# A minibinder for the tryptophan face of SdhE

A tryptophan set among arginines marks this site on the FAD assembly factor SdhE from Candidatus Glomeribacter gigasporarum. Beside it lies a patch of leucines and acidic residues. The binder has 83 residues and presents its second and third helices to this surface. All structures here are computed, so every effect on binding is a prediction and not a measurement.

Target sequence, possibly a single domain: MGFIILIMPHLFTSSLRLLELRRLRWRARRGRLENDLIFERFFSRYETALDGSDIEILRRILALSDDVLSNILLMRIHPEGEWATPEMMRMWARLRSV

Starting binder: PISREEALEKLRAFKARLIARGNAGELTPDEVMDEADAFGRFVLDVWVNADSAPEGRPEFNAELKRLKDEVFRFAEDFMARHQ

Predicted structure:
């Protein structure tokens, strides 16, 4: 068994969340300054409110290409299909609000 | 607003210190990642707040991106060596 996840689930969940947030912030450095700025503002504003499902949604969003991501964030295109579920649209609204 | 020259000087100094401390074994991988993140935030602050004159702006933006890419490349390579 790897690291002991179940001994102190509340404390470990907080530490795991912080580790995952560091990884997301690292991946959010995409190479376009406009996108980098949006994600920096997003994490500064919302970081403490993100739960595990938010982190998974962000992980999926960060898998998009820089071009697609910029076009959605700058309202040049509308998200569709799996990118337009209610949970996704809530996250897009947060990202577009910064 | 900060002048572009002063801003670039500060960024280059930050980059040089981070690379030197990393190469000297003074930083753990987590510390290198944290310093690279701080550098990235500094680049964004400079990009937003530096002199907004249109002359030389594309060259300035390109230099900011080059410095950011260089520091992040250093950090990626550093963390890969410590896995």

## The leucine patch and its charged rim

The first trial combines R41D+W47L+K65I+F72W. In the starting binder, Arg41 rests on the target's Glu40, Trp47 covers its Leu33, Glu34 and Leu37, Lys65 grazes its Gly31, and Phe72 lies against its Trp26 and Arg29. The set is expected to hurt badly, and no reliable complex emerges. Reshaping both aromatic contacts may be too much, but the blame cannot be assigned.

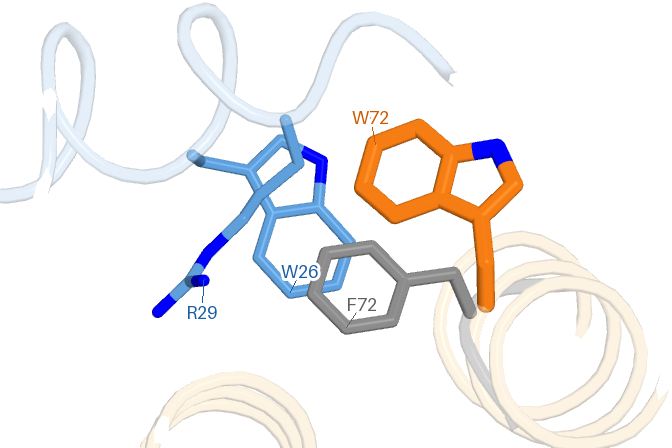
F72W near the target's Trp26 and Arg29, overlaid on the earlier pose, with the old side chain gray, the new one orange and target residues blue. Here and below, any dashes link polar atoms that lie close in one sampled model; some don't hold up in repeat predictions, and the text doesn't count them.

L44E alters a helix 2 leucine that nestles against the target's Asp36, Leu37 and Glu40. This change alone is expected to hurt severely. The model cannot place the binder with confidence, probably because a carboxylate between two acids brings repulsion while removing nonpolar cover from the target's leucine.

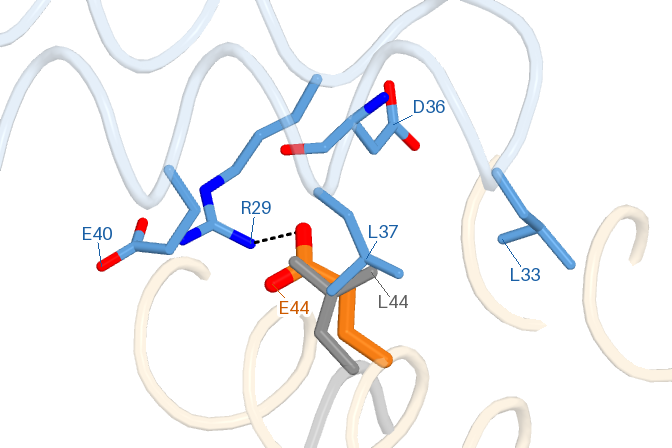
L44E with the target's Arg29, Leu33, Asp36, Leu37 and Glu40.

Next comes R41Q+K68L. The binder's Arg41 sits near the target's Arg25 and Arg29 as well as Glu40, while Lys68, on helix 3, lies along the target's Leu33 and forms a salt bridge with its Asp36. The pair is expected to hurt greatly, leaving the docking uncertain. Leucine cannot replace that ion pair, a plausible cause, though it is not tested alone.

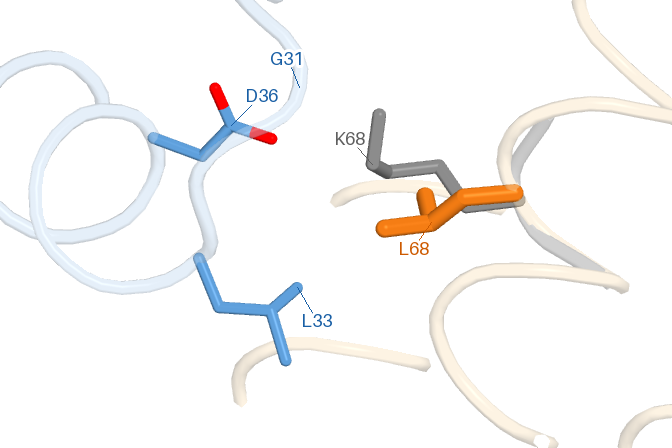
K68L overlaid on the earlier pose, near the target's Gly31, Leu33 and Asp36.

G40K+L44K+F72I+E76I spans both helices. The binder's Gly40 just brushes the target's Arg29, Leu44 meets the leucine patch, and Phe72 and Glu76 contact the target's Trp26, the glutamate through a hydrogen bond. Together the changes are expected to hurt a great deal, and no dependable pose results. Charging position 44 while disturbing the tryptophan's neighbors offers several possible causes.

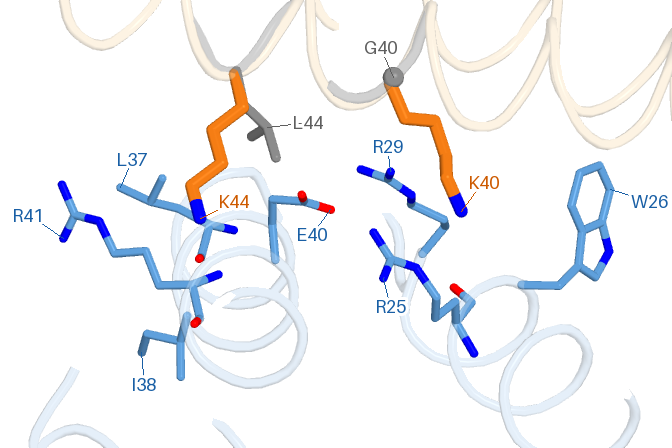
L44K and G40K overlaid on the earlier pose, with the target's Trp26, Arg29, Leu37 and Glu40 among the residues drawn.

R41K+W47Y swaps the binder's arginine over the target's Glu40 and its tryptophan over Leu33, Glu34 and Leu37. The pair is expected to help, and replaces the starting binder as the best design so far. Lys41 still touches the target's Glu40 and stays near Arg25, but is clear of Arg29. Tyr47 covers both leucines without reaching Glu34, so a smaller ring seems sufficient here.

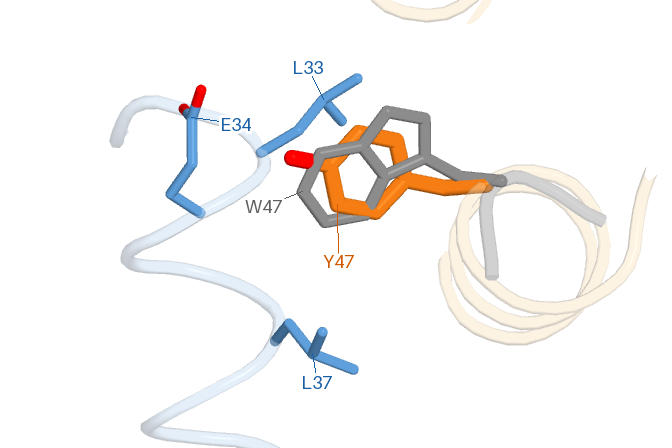
W47Y beside the target's Leu33, Glu34 and Leu37.

K41R restores the binder's arginine in place of the lysine that leans on the target's Glu40 near Arg25. Predicted binding is essentially unchanged, so lysine stays. The arginine also touches Glu40, with Arg29 now its positive neighbor. Since this reversal costs nothing evident, the preceding gain probably belongs to Tyr47.

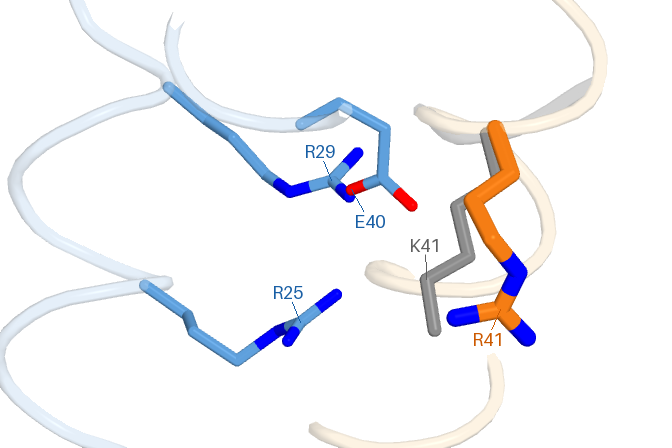
K41R among the target's Arg25, Arg29 and Glu40.

K41S shortens the same lysine, which lies against the target's Glu40. Little difference is expected, and Lys41 is again retained. Serine hydrogen bonds to the target's Arg29 and Glu40, suggesting that this rim position accepts quite different polar side chains.

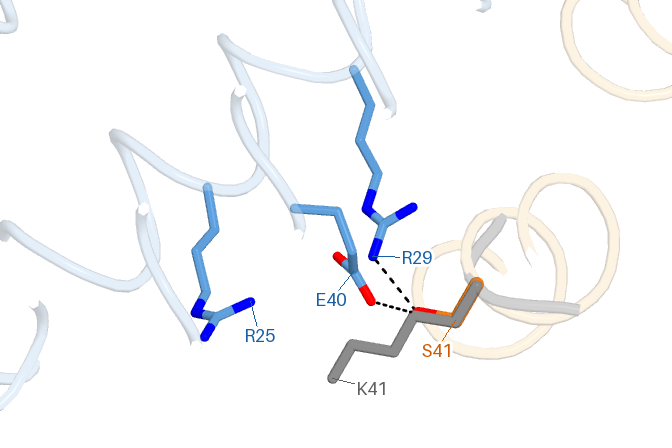
K41S among the target's Arg25, Arg29 and Glu40.

## Around the target's Arg29 and Asp36

M33E+K68W changes one residue on each helix. The binder's Met33 touches the target's Arg22 and Trp26, while Lys68 contacts its Leu33, pairs with Asp36 and hydrogen bonds to the backbone of Arg29. These changes are expected to hurt heavily, and the model finds no convincing arrangement. Either could be responsible: glutamate puts charge against the target's indole ring, and tryptophan cannot form the lysine's salt bridge.

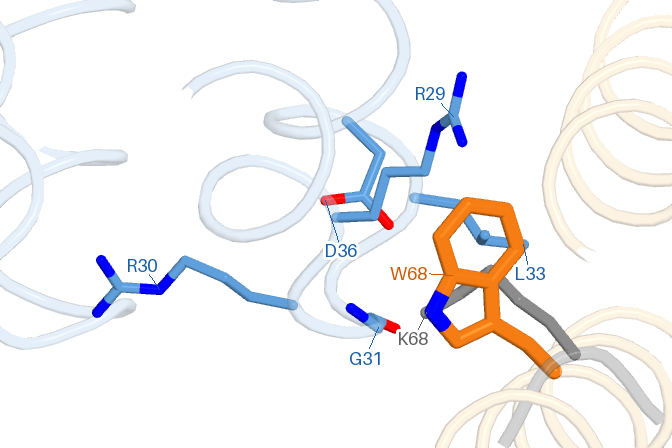
K68W near the target's Arg29, Arg30, Gly31, Leu33 and Asp36.

G40R adds a long side chain to helix 2, where glycine makes no lasting contact with the target. It is expected to help, and joins the best design so far. The binder's Arg40 lies along the target's Arg29 and forms salt bridges with its Asp36 and Glu40. Elsewhere, Lys68 shifts its backbone hydrogen bond to the target's Arg30, and the binder's Met33 and Ala36 lose touch with Arg22 and Trp26, respectively. The new ion pairs apparently outweigh those losses and the nearby positive charge.

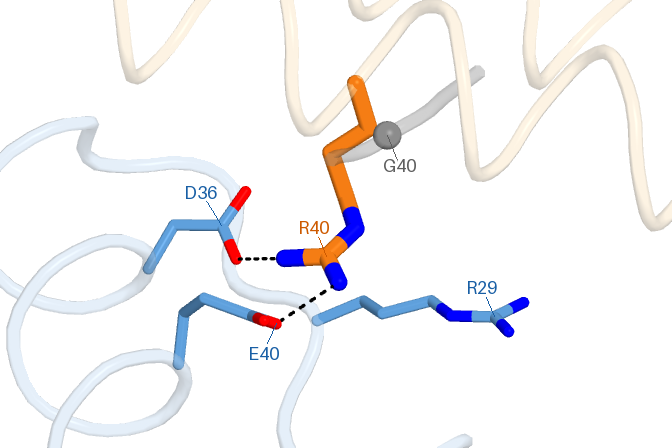
G40R with the target's Arg29, Asp36 and Glu40.

A7G+L18I+R40G+K41R includes the helix 1 residues Ala7 and Leu18, both away from the interface. The binder's Arg40 bridges the target's Asp36 and Glu40, and Lys41 touches that glutamate too. The combination is expected to hurt and is dropped. Gly40 only skims the target's Arg29, and Arg41 sits near Arg25 and Arg29, although some contacts with Arg22 and Trp26 return. Losing the salt bridges is the likeliest cause, but glycine could also destabilize helix 1.

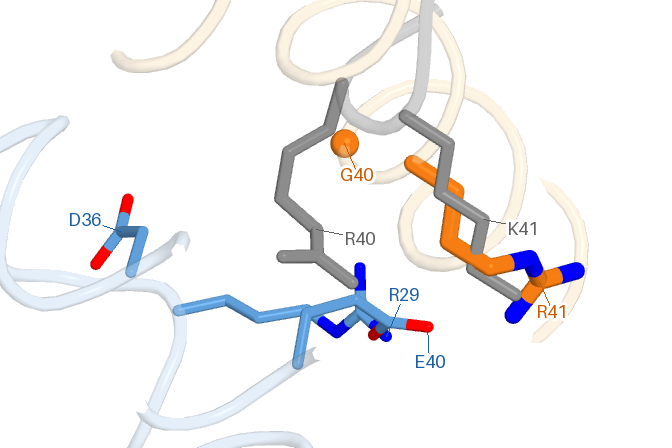
R40G and K41R near the target's Arg29, Asp36 and Glu40.

## Across both contact helices

In D37Q+V48A+A53D+K65R, the binder's Asp37 starts out paired with the target's Arg29, Val48 touches its Leu37, and Lys65 its Leu33. Ala53 sits in a loop clear of the target. The set is expected to help, so all four changes carry forward. Gln37 now lies against the target's Trp26, Ala48 and Arg65 keep their leucine contacts, and Asp53 stays out of contact. The binder's Ala36 regains Trp26 and its Asp30 hydrogen bonds to the backbone of Arg22, while Arg40 still touches the target's Glu40 but loses that salt bridge. Better enclosure of the tryptophan may contribute, though this trial singles out no one change.

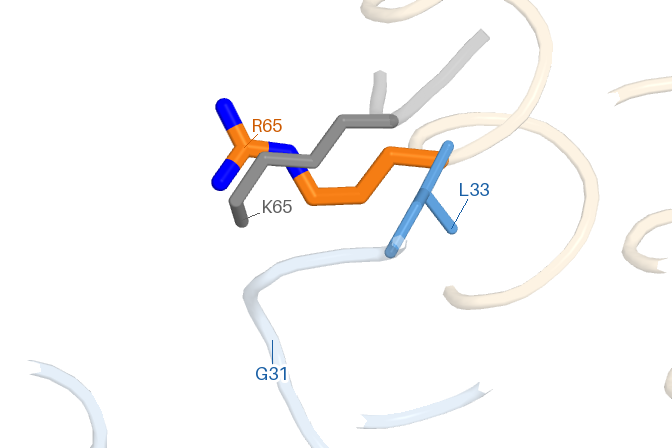
K65R beside the target's Gly31 and Leu33.

R40N+Y47N+K68R+F72I reaches across the site. The binder's Arg40 and Lys68 both pair with the target's Asp36, Tyr47 covers its Leu33, Glu34 and Leu37, and Phe72 meets its Trp26 and Arg29. This set is expected to hurt sharply. The binder moves to a different surface, with Asn40 on the target's Leu16, Asn47 on Phe12, Arg68 by Leu11, Phe12 and Ser15, and Ile72 on Leu19. Removing both rings along with the arginine probably leaves too little to hold the original pose.

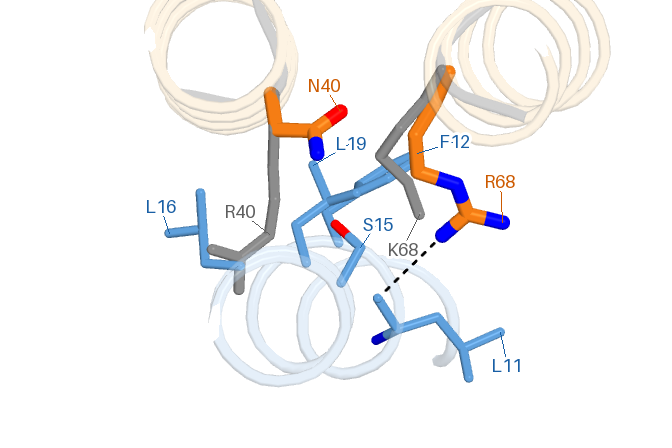
R40N and K68R, with the old binder overlaid on the new pose, near the target's Leu11, Phe12, Ser15, Leu16 and Leu19.

## Close contacts with the target's Trp26 and Leu37

A36E enlarges the binder's alanine that sits against the target's Trp26. It is expected to hurt substantially. Glu36 keeps that contact and gains a salt bridge with the target's Arg29, but the binder's Gln37 leaves the tryptophan and Asp30 loses its backbone hydrogen bond to Arg22. The larger side chain probably crowds a close fit, at a cost the ion pair cannot repay.

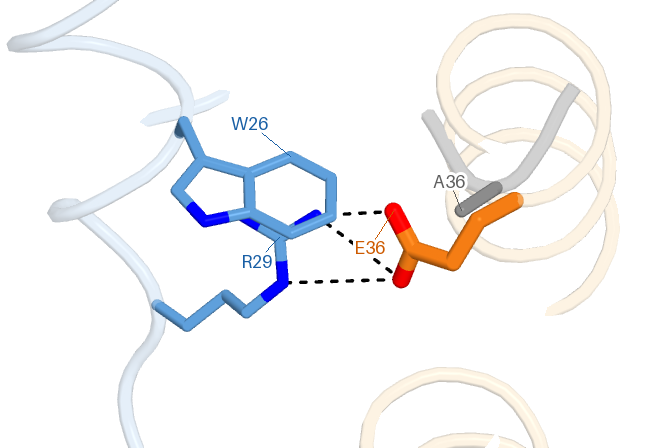
A36E beside the target's Trp26 and Arg29.

A48V puts valine back where the binder's alanine touches the target's Leu37. The reversal is expected to hurt, so Ala48 earns some credit for the earlier gain. Valine still meets the leucine, but the binder's Tyr47 loses contact with the target's Glu34. Alanine may let helix 2 settle more comfortably, and it also favors helices more than valine does.

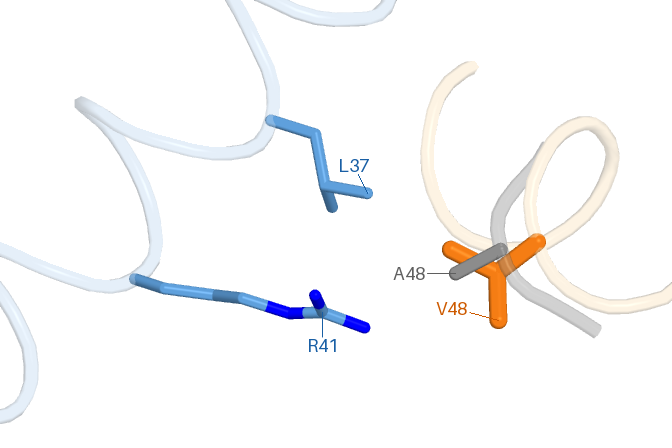
A48V near the target's Leu37 and Arg41.

F72Y adds a hydroxyl to the binder's ring that contacts the target's Trp26 and Arg29. The change is expected to hurt and is not kept. Tyr72 preserves both contacts and adds a hydrogen bond to Trp26, so the contacts do not explain the loss. Stripping water from the hydroxyl may cost more than the bond returns.

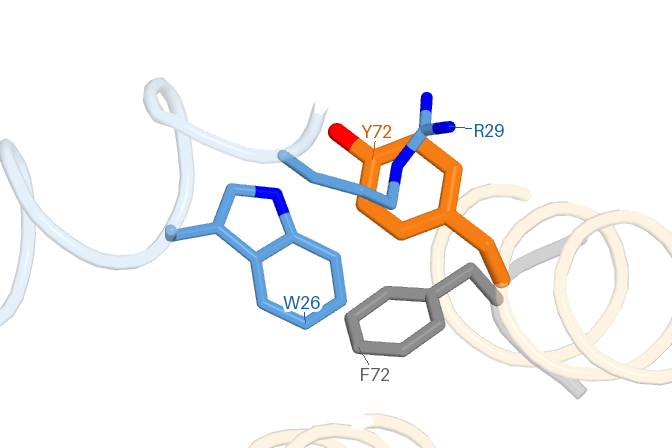
F72Y beside the target's Trp26 and Arg29.

A36V+R40K alters the binder's alanine against the target's Trp26 and its arginine that touches Arg29 and Glu40 and pairs with Asp36. The pair is expected to hurt considerably. Val36 still meets the tryptophan, but Lys40 keeps only Arg29. The binder's Gln37 leaves Trp26, and its Asp30 hydrogen bond and Asp34 salt bridge to the target's Arg22 disappear. This resembles the disruption with A36E, although crowding cannot be separated from the loss of the arginine.

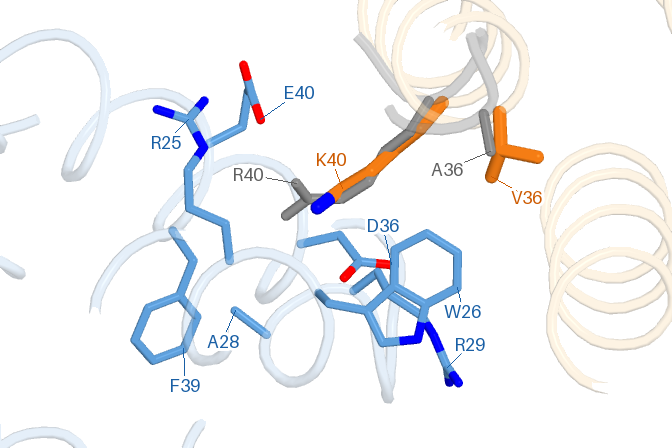
R40K and A36V, with the target's Trp26, Arg29, Asp36 and Glu40 among the residues drawn.

## What the site asks of a binder

The best design overall carries D37Q+G40R+R41K+W47Y+V48A+A53D+K65R. Its interface is modeled with confidence, and it is predicted to bind far better than the starting binder.

Final binder: PISREEALEKLRAFKARLIARGNAGELTPDEVMDEAQAFRKFVLDVYANADSDPEGRPEFNAELRRLKDEVFRFAEDFMARHQ

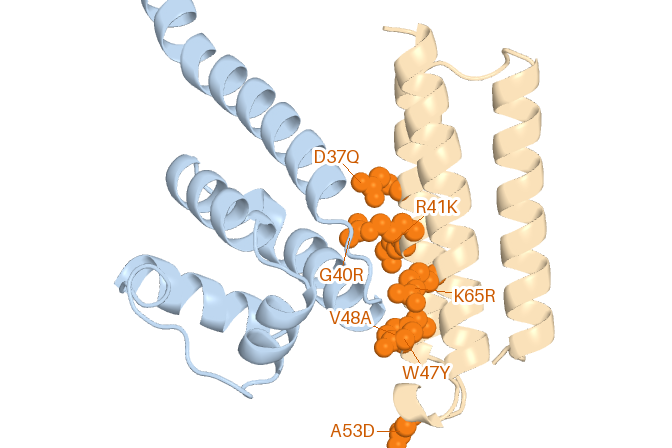
The final complex, with the target pale blue, the binder pale orange and side chains that differ from the start as orange spheres.

The predictions favor enclosing the target's Trp26 with the binder's Met33, Ala36, Gln37, Phe72, Ala75, Glu76 and Met79. Position 36 does best small, and position 72 prefers phenylalanine to tyrosine. Over the target's Leu33 and Leu37, they favor a nonpolar Leu44, an aromatic Tyr47 and a compact Ala48, with Leu64 and Arg65 alongside.

Around these patches, the favored design matches charges. The binder's Arg40 and Lys68 pair with the target's Asp36, its Asp30 and Asp34 with Arg22, and its Glu76 with Arg29. Support is most direct for Arg40, since Lys68 is only ever replaced alongside other changes. Binder position 41 tolerates lysine, arginine or serine.

The predictions argue against an acid at binder position 44, extra bulk at 36 or 48, and removing several anchoring side chains at once. They also give no assured reward for an added hydrogen bond or salt bridge beside the target's tryptophan, where a close fit appears to matter more.